Side-chain replacements in an antibody Fv modelled against CutA

The surface covered by the binder on CutA, a divalent-cation tolerance protein from Halobacteria, comprised an acid-rich helix, the loop following it, part of a second helix and a patch of aromatic residues on nearby strands. All structures and binding effects described here came from a prediction model, and none was measured in a laboratory.

Target sequence: MTTVYVTVPTDHADDIATTLVEERLAACVNRFPITSTYRWEDEVHTDDEVALLVKTTDKAYRELEERVLDLHPHDVPCIERFNESHVLEAFADWREEATT

Starting Fv: VH: QVQLVQSGAEVKKPGASVKVSCKASGYDIGNHRNSWVRQAPGQGIEWMGWIRAVTLFFNYAQKVQGRVTMTTDRSTSTAYMDLRSLRSDDTAVYYCARRQKGDPPSSDYYYPTFVWGQGTTVTVSS VL: DVVMTQSPLSLPVTLGQPASISCRSSQSFSESSGKPDFNWFQQRPGQSPRRLIYKISNRDSGVPDRFSGSGSGTDFTLKISRVEAEDVGFYYCMQDYKGIWTFGGGTKVEIK

In silico complex, binder last:
């Protein structure tokens, strides 16, 4: 089981989240409005974005990563994979079924 | 500035192989789908396939059924398309290409361009 | 498999007059998961293709505003409001679906 953190521009969030679930690459995607502060080309920027918490499986991860790279508007998007220490068994079972 | 520079023209006999190179500058070649198309003389454009090195995914057109291998060498920033068991109908100009994506800041993002190599003419004749 | 059919195959035009090129997809875009990206390309004689339009109607960077795209479902159109001498060449529609590029057969634009 794995949770993937992806940040996206606001106008791409719905399409990316919906596509990942429709294609069974994720069981669900939680979406959070965020404010991002970062340095780019020697300047500090502040932008509104959306954070995605993508609930998926280890088996689906490589295909998920490929699809996010395809859908994401940036050359080098924020994609960070987290191993869960524990997942409630029934939720893990559902996640496995939804990503087959 | 993203540029794709391809290897020179090739003349081959039927049954031989050709390996076309595509050197990229201005980006990490592994992060993109490195795509290949071809255009036979006087004909339209035909997609051949793509590879993305960082994910190890690839997809090849059915017409080149098991005769094509696409690879990437990130240390030299070069993509390769190897086409084997050549036939006369493989005579074409071969292009590498990719979609260019945007950079931060993300608020006004759109895809600004599509990048093509200059083309490599491959002639297959007996 | 998706087939992209262009019409006309040859389009002789008078300088300064409008031109219109049609493209029909064998599958409706509204029916596809992960919605395909619809594009128009220009290929001038002796050159590599150049993208003009992406996502049906958005002009690529540096593309003159005399080019416009429209359409939905299976039917798409590229329009040139006033044809100029540098617009001579081939025009291709292209569907991009998960990195699979399906091109139309092309339309040759030439000056009468």
């Amino acid at each position: 089981m794995t949770t993937v953190y992806v940040t996206v521009p606001t106008d791409h969030a719905d399409d990316i989240a919906t596509t990942l679930v429709e294609e069974r690459l994720a069981a669900c995607v939680n979406r959070f409005p965020i404010t991002s502060t970062y340095r780019w080309e020697d300047e500090v920027h502040t932008d509104d974005e959306v954070a995605l918490l993508v609930k998926t499986t280890d088996k689906a991860y490589r295909e998920l990563e490929e699809r996010v790279l395809d859908l994401h508007p940036h050359d080098v998007p924020c994609i960070e994979r987290f191993n869960e220490s524990h997942v409630l068994e029934a939720f893990a079972d559902w996640r496995e079924e939804a990503t087959t | 500035q993203v540029q794709l520079v391809q290897s020179g023209a090739e003349v081959k006999k039927p049954g031989a192989s050709v390996k076309v190179s595509c050197k990229a500058s201005g980006y990490d070649i592994g992060n993109h789908r490195n795509s290949w198309v071809r255009q036979a003389p006087g004909q339209g454009i035909e997609w051949m396939g793509w590879i993305r090195a960082v994910t190890l995914f690839f997809n090849y057109a059915q017409k080149v059924q098991g005769r094509v291998t696409m690879t990437t060498d990130r240390s030299t920033s070069t993509a390769y398309m190897d086409l084997r068991s050549l036939r006369s109908d493989d005579t074409a100009v071969y292009y590498c290409a990719r979609r260019q994506k945007g950079d931060p800041p993300s608020s006004d993002y759109y895809y600004p361009t599509f990048v093509w190599g200059q083309g490599t003419t491959v002639t297959v004749s007996s | 498999d998706v087939v992209m059919t262009q019409s006309p195959l040859s389009l002789p035009v008078t300088l300064g007059q409008p031109a219109s090129i049609s493209c029909r997809s064998s599958q409706s875009f509204s029916e596809s998961s992960g919605k395909p990206d619809f594009n128009w390309f220009q290929q001038r004689p002796g050159q590599s293709p150049r993208r003009l339009i992406y996502k049906i109607s958005n002009r690529d960077s540096g593309v003159p505003d005399r080019f416009s795209g429209s359409g939905s479902g299976t039917d798409f159109t590229l329009k040139i409001s006033r044809v100029e001498a540098e617009d001579v060449g081939f025009y291709y529609c292209m569907q991009d679906y998960k990195g699979i590029w399906t091109f139309g057969g092309g339309t040759k634009v030439e000056i009468k």

Binder residues carry the prefix HC (heavy chain) or LC (light chain), and target residues have none. Numbering is sequential along each chain rather than by an antibody scheme. Each variant was built on, and compared with, the current lead, initially the starting Fv.

Given HC R52K/P105E, the model expected greatly diminished binding. HC R52, in CDR-H2, had formed a salt bridge with E66 and lain against L69, while HC P105, in CDR-H3, had rested on W40 and H45. Lysine keeps the charge but lacks arginine's broad hydrogen-bonding head, and glutamate trades a nonpolar ring for a charge. Either may have mattered, as the variant could not be placed reliably.

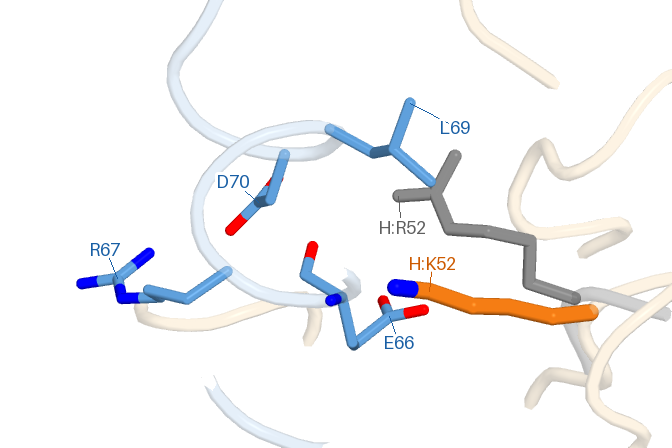
HC R52K, overlaid on the earlier pose, near E66, R67, L69 and D70, with the old side chain gray, the new one orange and target residues blue. Here and below, any dashes link polar atoms that lie close in one sampled model; the text counts only contacts that most of the models share.

With HC K101L/G102D in place, the binder was predicted to fall far short of the current lead. In CDR-H3, HC K101 had hydrogen-bonded to the backbone of L69, D70 and H72, and HC G102 had paired backbone to backbone with P73 and D75. No dependable pose emerged. Leucine cannot supply lysine's side-chain hydrogen bonds, and aspartate would bring a like charge toward D75.

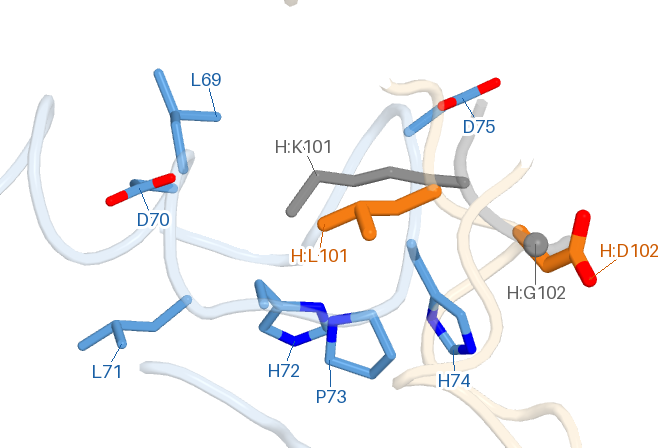
HC K101L/G102D, overlaid on the earlier pose, beside target residues L69 to D75.

HC H32Q with LC S33W was computed to be roughly neutral for binding. In CDR-H1, glutamine hydrogen-bonded to D75, where histidine had simply rested. In CDR-L1, serine had only grazed E22 and E23, whereas tryptophan lay on D14, D15 and T18. The new contacts brought no net benefit, and the pair was not kept.

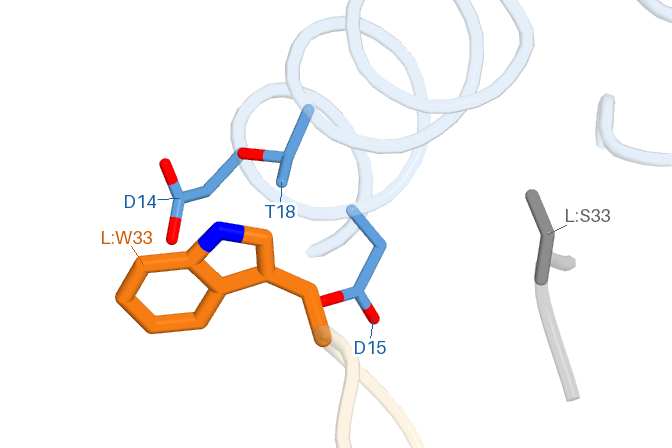
LC S33W near D14, D15 and T18, with the old binder overlaid on the new pose.

For HC F57E with LC S33V, the model expected much weaker binding. HC F57, in CDR-H2, had covered R62, E63 and E66, while LC S33 had made little contact. The variant's position was uncertain, but an acid facing two target glutamates was a plausible source of repulsion, even with R62 nearby.

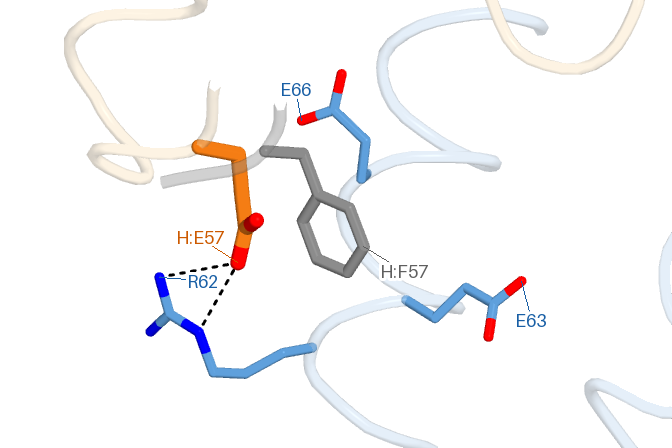
HC F57E with R62, E63 and E66.

Carrying HC T55Y/G102L, the binder was predicted to underperform the current lead. HC T55, in CDR-H2, had sat against E65 and E66 and hydrogen-bonded to the latter. Both replacements added bulk where a small residue had closely approached the target, so crowding at the helix or at P73 and D75 was conceivable, although no trustworthy pose was available to show it.

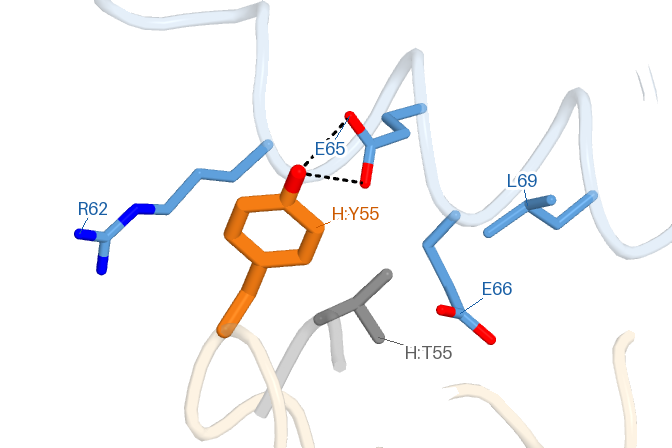
HC T55Y with R62, E65, E66 and L69.

HC F57L with LC S33P was predicted to be favorable for binding. Leucine covered R62, E63 and E66 as phenylalanine had, suggesting that a nonpolar side chain could lie along their carbon stems without being aromatic. Proline met D15, which serine had not, and may have stiffened CDR-L1. Their contributions could not be separated, and the pair became the current lead.

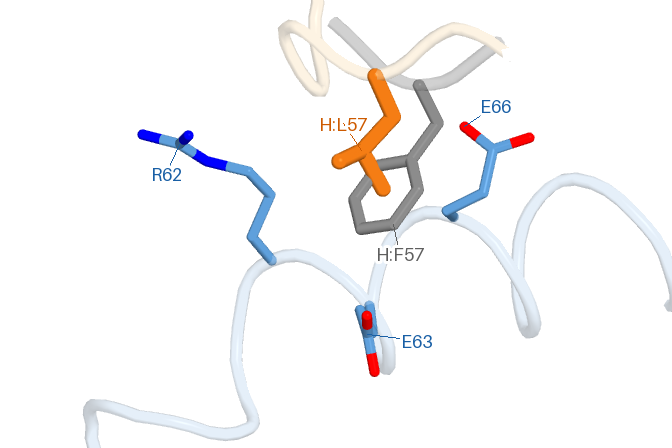
HC F57L with R62, E63 and E66.

Given HC P104F/Y109H, both in CDR-H3, the model expected essentially unaltered binding. HC P104 had stacked against Y38 and W40, whereas phenylalanine lay on H74. HC Y109 had no persistent contact in the current lead, and histidine only brushed D11 and H12. Elsewhere, HC Q100 gained a hydrogen bond to D75. Gains may have offset losses, and neither replacement was retained.

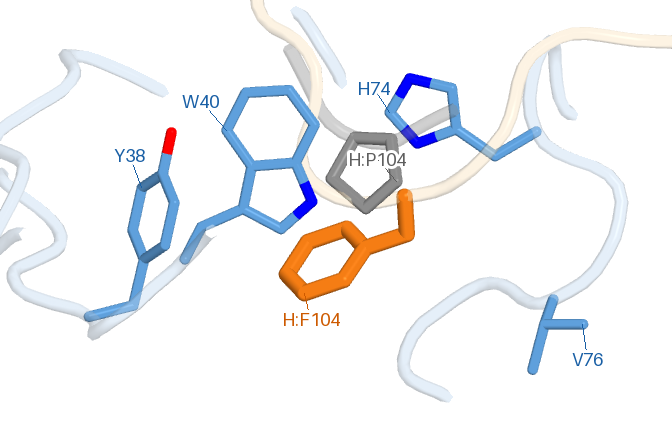
HC P104F with Y38, W40, H74 and V76.

With HC T55V/D103S, the binder appeared in the model to bind less well than the current lead. Valine, similar in shape to threonine, kept a backbone hydrogen bond to R62 and contact with E65, but lost both the packing and the hydrogen bond with E66. Serine in CDR-H3 still touched W40 and removed a like charge near E41. Since that should if anything have helped, the missing threonine hydroxyl was the likelier cause.

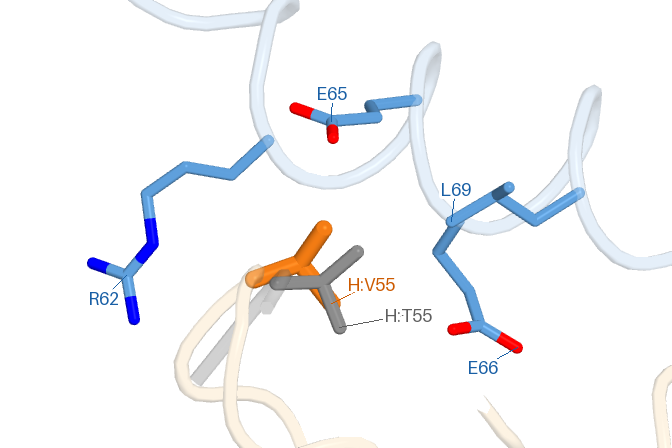
HC T55V with R62, E65, E66 and L69.

HC R33V/Y110W was computed to be strongly unfavorable for binding. HC R33, in CDR-H1, had formed salt bridges with both E66 and D70, whereas HC Y110, in CDR-H3, had no lasting contact. The model found no convincing arrangement for the variant. Loss of the two salt bridges was the simpler explanation, though the larger tryptophan could also have interfered.

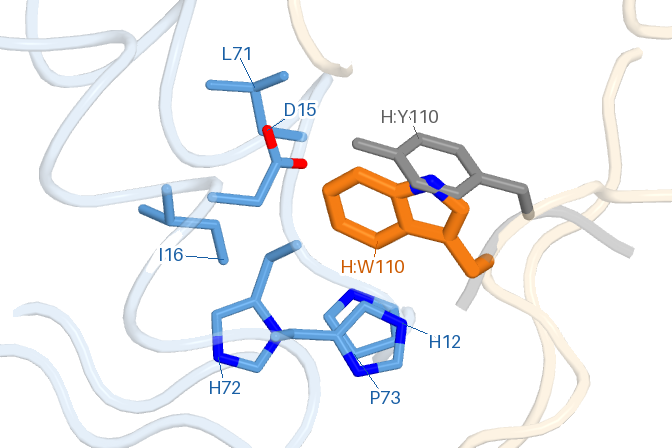
HC Y110W with H12, D15, I16, L71, H72 and P73.

For HC R33F/L57V, the model expected sharply diminished binding. Phenylalanine could not replace the arginine's salt bridges to E66 and D70, and valine has less reach than the leucine that had covered R62, E63 and E66. The pose was again unreliable. Two different partners had now accompanied the loss of HC R33 with the same result, implicating its charge without isolating it.

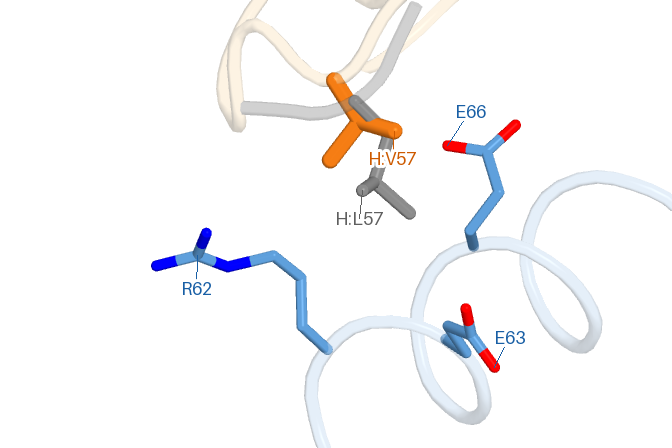
HC L57V, overlaid on the earlier pose, near R62, E63 and E66.

With HC N34V and LC F29A in place, the binder was predicted to outbind the current lead. Neither position, in CDR-H1 and CDR-L1 respectively, touched the target consistently before or after. Elsewhere, HC P104 gained a backbone hydrogen bond to Y38 and LC P33 reached H12, while LC G34 lost a backbone hydrogen bond to R67. The effect was presumably indirect, perhaps through loop shape. Both replacements were carried forward.

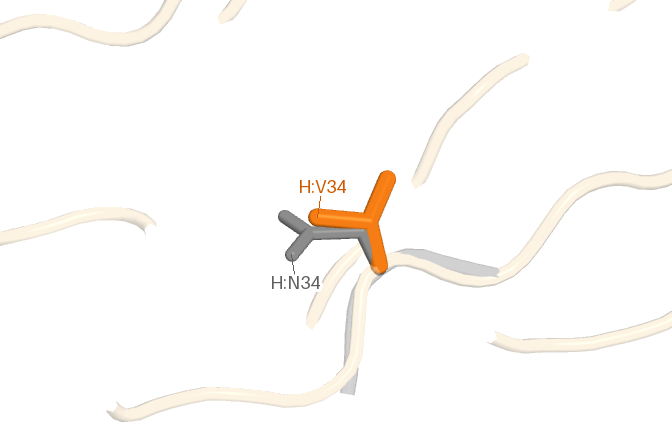
HC N34V, with no target residue close enough to be drawn.

HC V34N with LC P33S, restoring two starting residues, was predicted to be unfavorable for binding. HC position 34 remained out of contact. Serine hydrogen-bonded to E23 and lay against it, but gave up proline's contacts with H12 and D15. The result suggested that the valine, the proline or both were useful, and they stayed in the current lead.

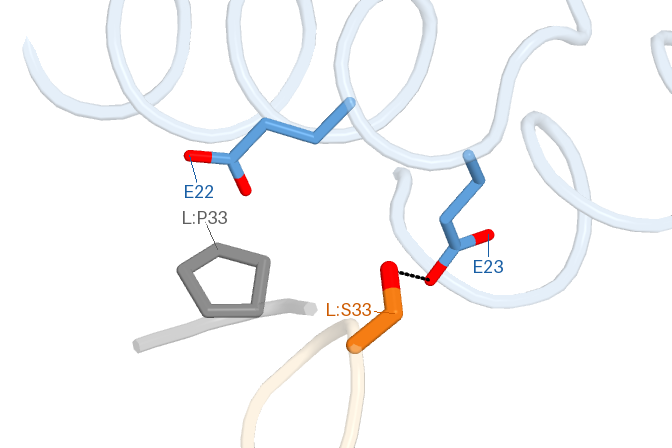
LC P33S near E22 and E23, with the old binder overlaid on the new pose.

Given HC L56E/Q100I, the model expected improved binding. HC L56, in CDR-H2, had rested on R62, and glutamate preserved that contact while adding a salt bridge, exploiting a positive charge on a largely acidic helix. Isoleucine in CDR-H3 merely skimmed D75, as glutamine had. The salt bridge was the more evident explanation, though it was not tested alone. This variant became the current lead.

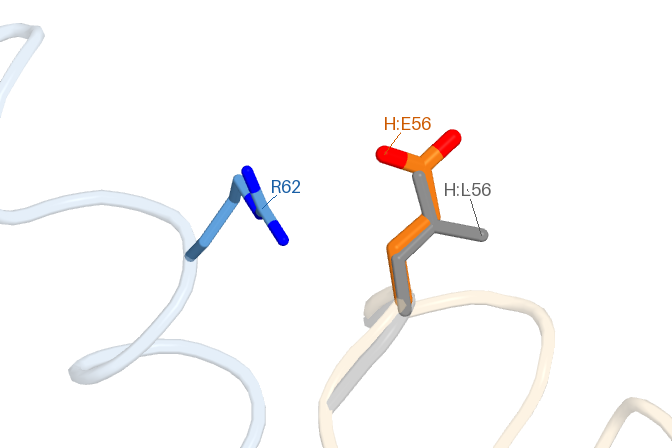
HC L56E with R62.

Bearing HC R52W/L57I, the binder was predicted to trail the current lead by a wide margin. Tryptophan could not reproduce the salt bridge from HC R52 to E66, and isoleucine, branched nearer the backbone, might fit R62, E63 and E66 less well than leucine. No credible pose was obtained. Since lysine at HC position 52 had also featured in a much weaker prediction, arginine's geometry may have mattered as well as its charge.

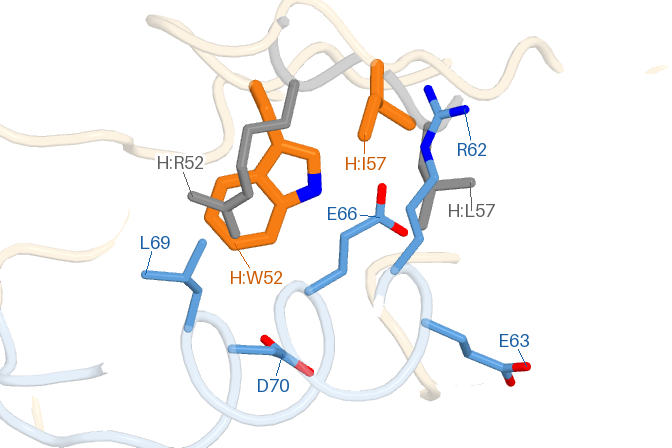
HC R52W/L57I with R62, E63, E66, L69 and D70.

HC G102D with LC G34Y was computed to be highly unfavorable for binding. Aspartate kept the backbone hydrogen bond to D75 but lost the one to P73. In CDR-L1, glycine had lightly touched T19, R67 and L71, whereas tyrosine made no stable contact, and neighboring LC P33 lost its contact with D15. Either glycine may have allowed a close approach or backbone shape that a larger residue could not.

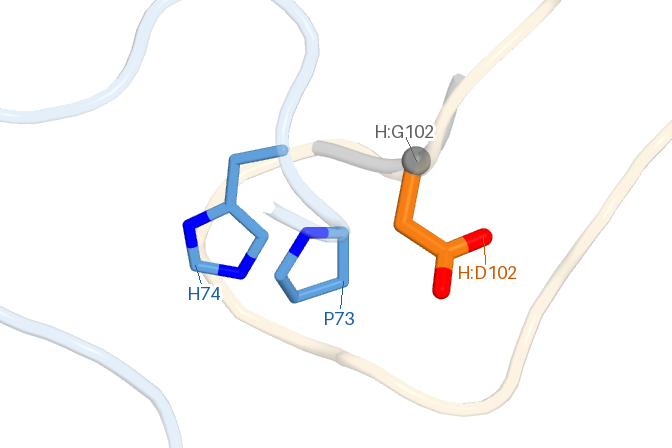
HC G102D with P73 and H74.

The best design overall combined HC N34V/L56E/F57L/Q100I with LC F29A/S33P. Its predicted binding was far better than that of the starting Fv, although confidence in the modelled interface was only moderate.

Final Fv: VH: QVQLVQSGAEVKKPGASVKVSCKASGYDIGNHRVSWVRQAPGQGIEWMGWIRAVTELFNYAQKVQGRVTMTTDRSTSTAYMDLRSLRSDDTAVYYCARRIKGDPPSSDYYYPTFVWGQGTTVTVSS VL: DVVMTQSPLSLPVTLGQPASISCRSSQSASESPGKPDFNWFQQRPGQSPRRLIYKISNRDSGVPDRFSGSGSGTDFTLKISRVEAEDVGFYYCMQDYKGIWTFGGGTKVEIK

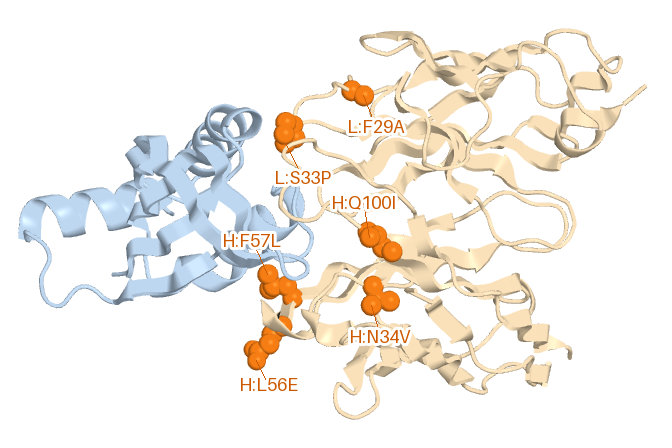
The whole final complex, with the target pale blue, the binder pale orange and side chains that differ from the start as orange spheres.

Taken together, the predictions favored a binder that met the acidic helix with arginines, HC R33 at E66 and D70 and HC R52 at E66, supported by the hydroxyl of HC T55. They favored an acid at HC position 56 facing R62, and leucine beside it over R62, E63 and E66. The target loop was best served by lysine at HC position 101 and glycine at 102 for backbone hydrogen bonding, with HC R98 paired to D75. HC P104 and P105 covered the aromatic patch around W40, although the former appeared replaceable, and the preferred designs had LC P33 against H12 and D15 and HC V34 outside the interface. Because replacements came in pairs, these assignments remained inferences. The predictions argued against replacing HC R33, R52 or K101, removing the hydroxyl at HC position 55, placing an acid or a β-branched residue at HC position 57, and adding any side chain at HC G102.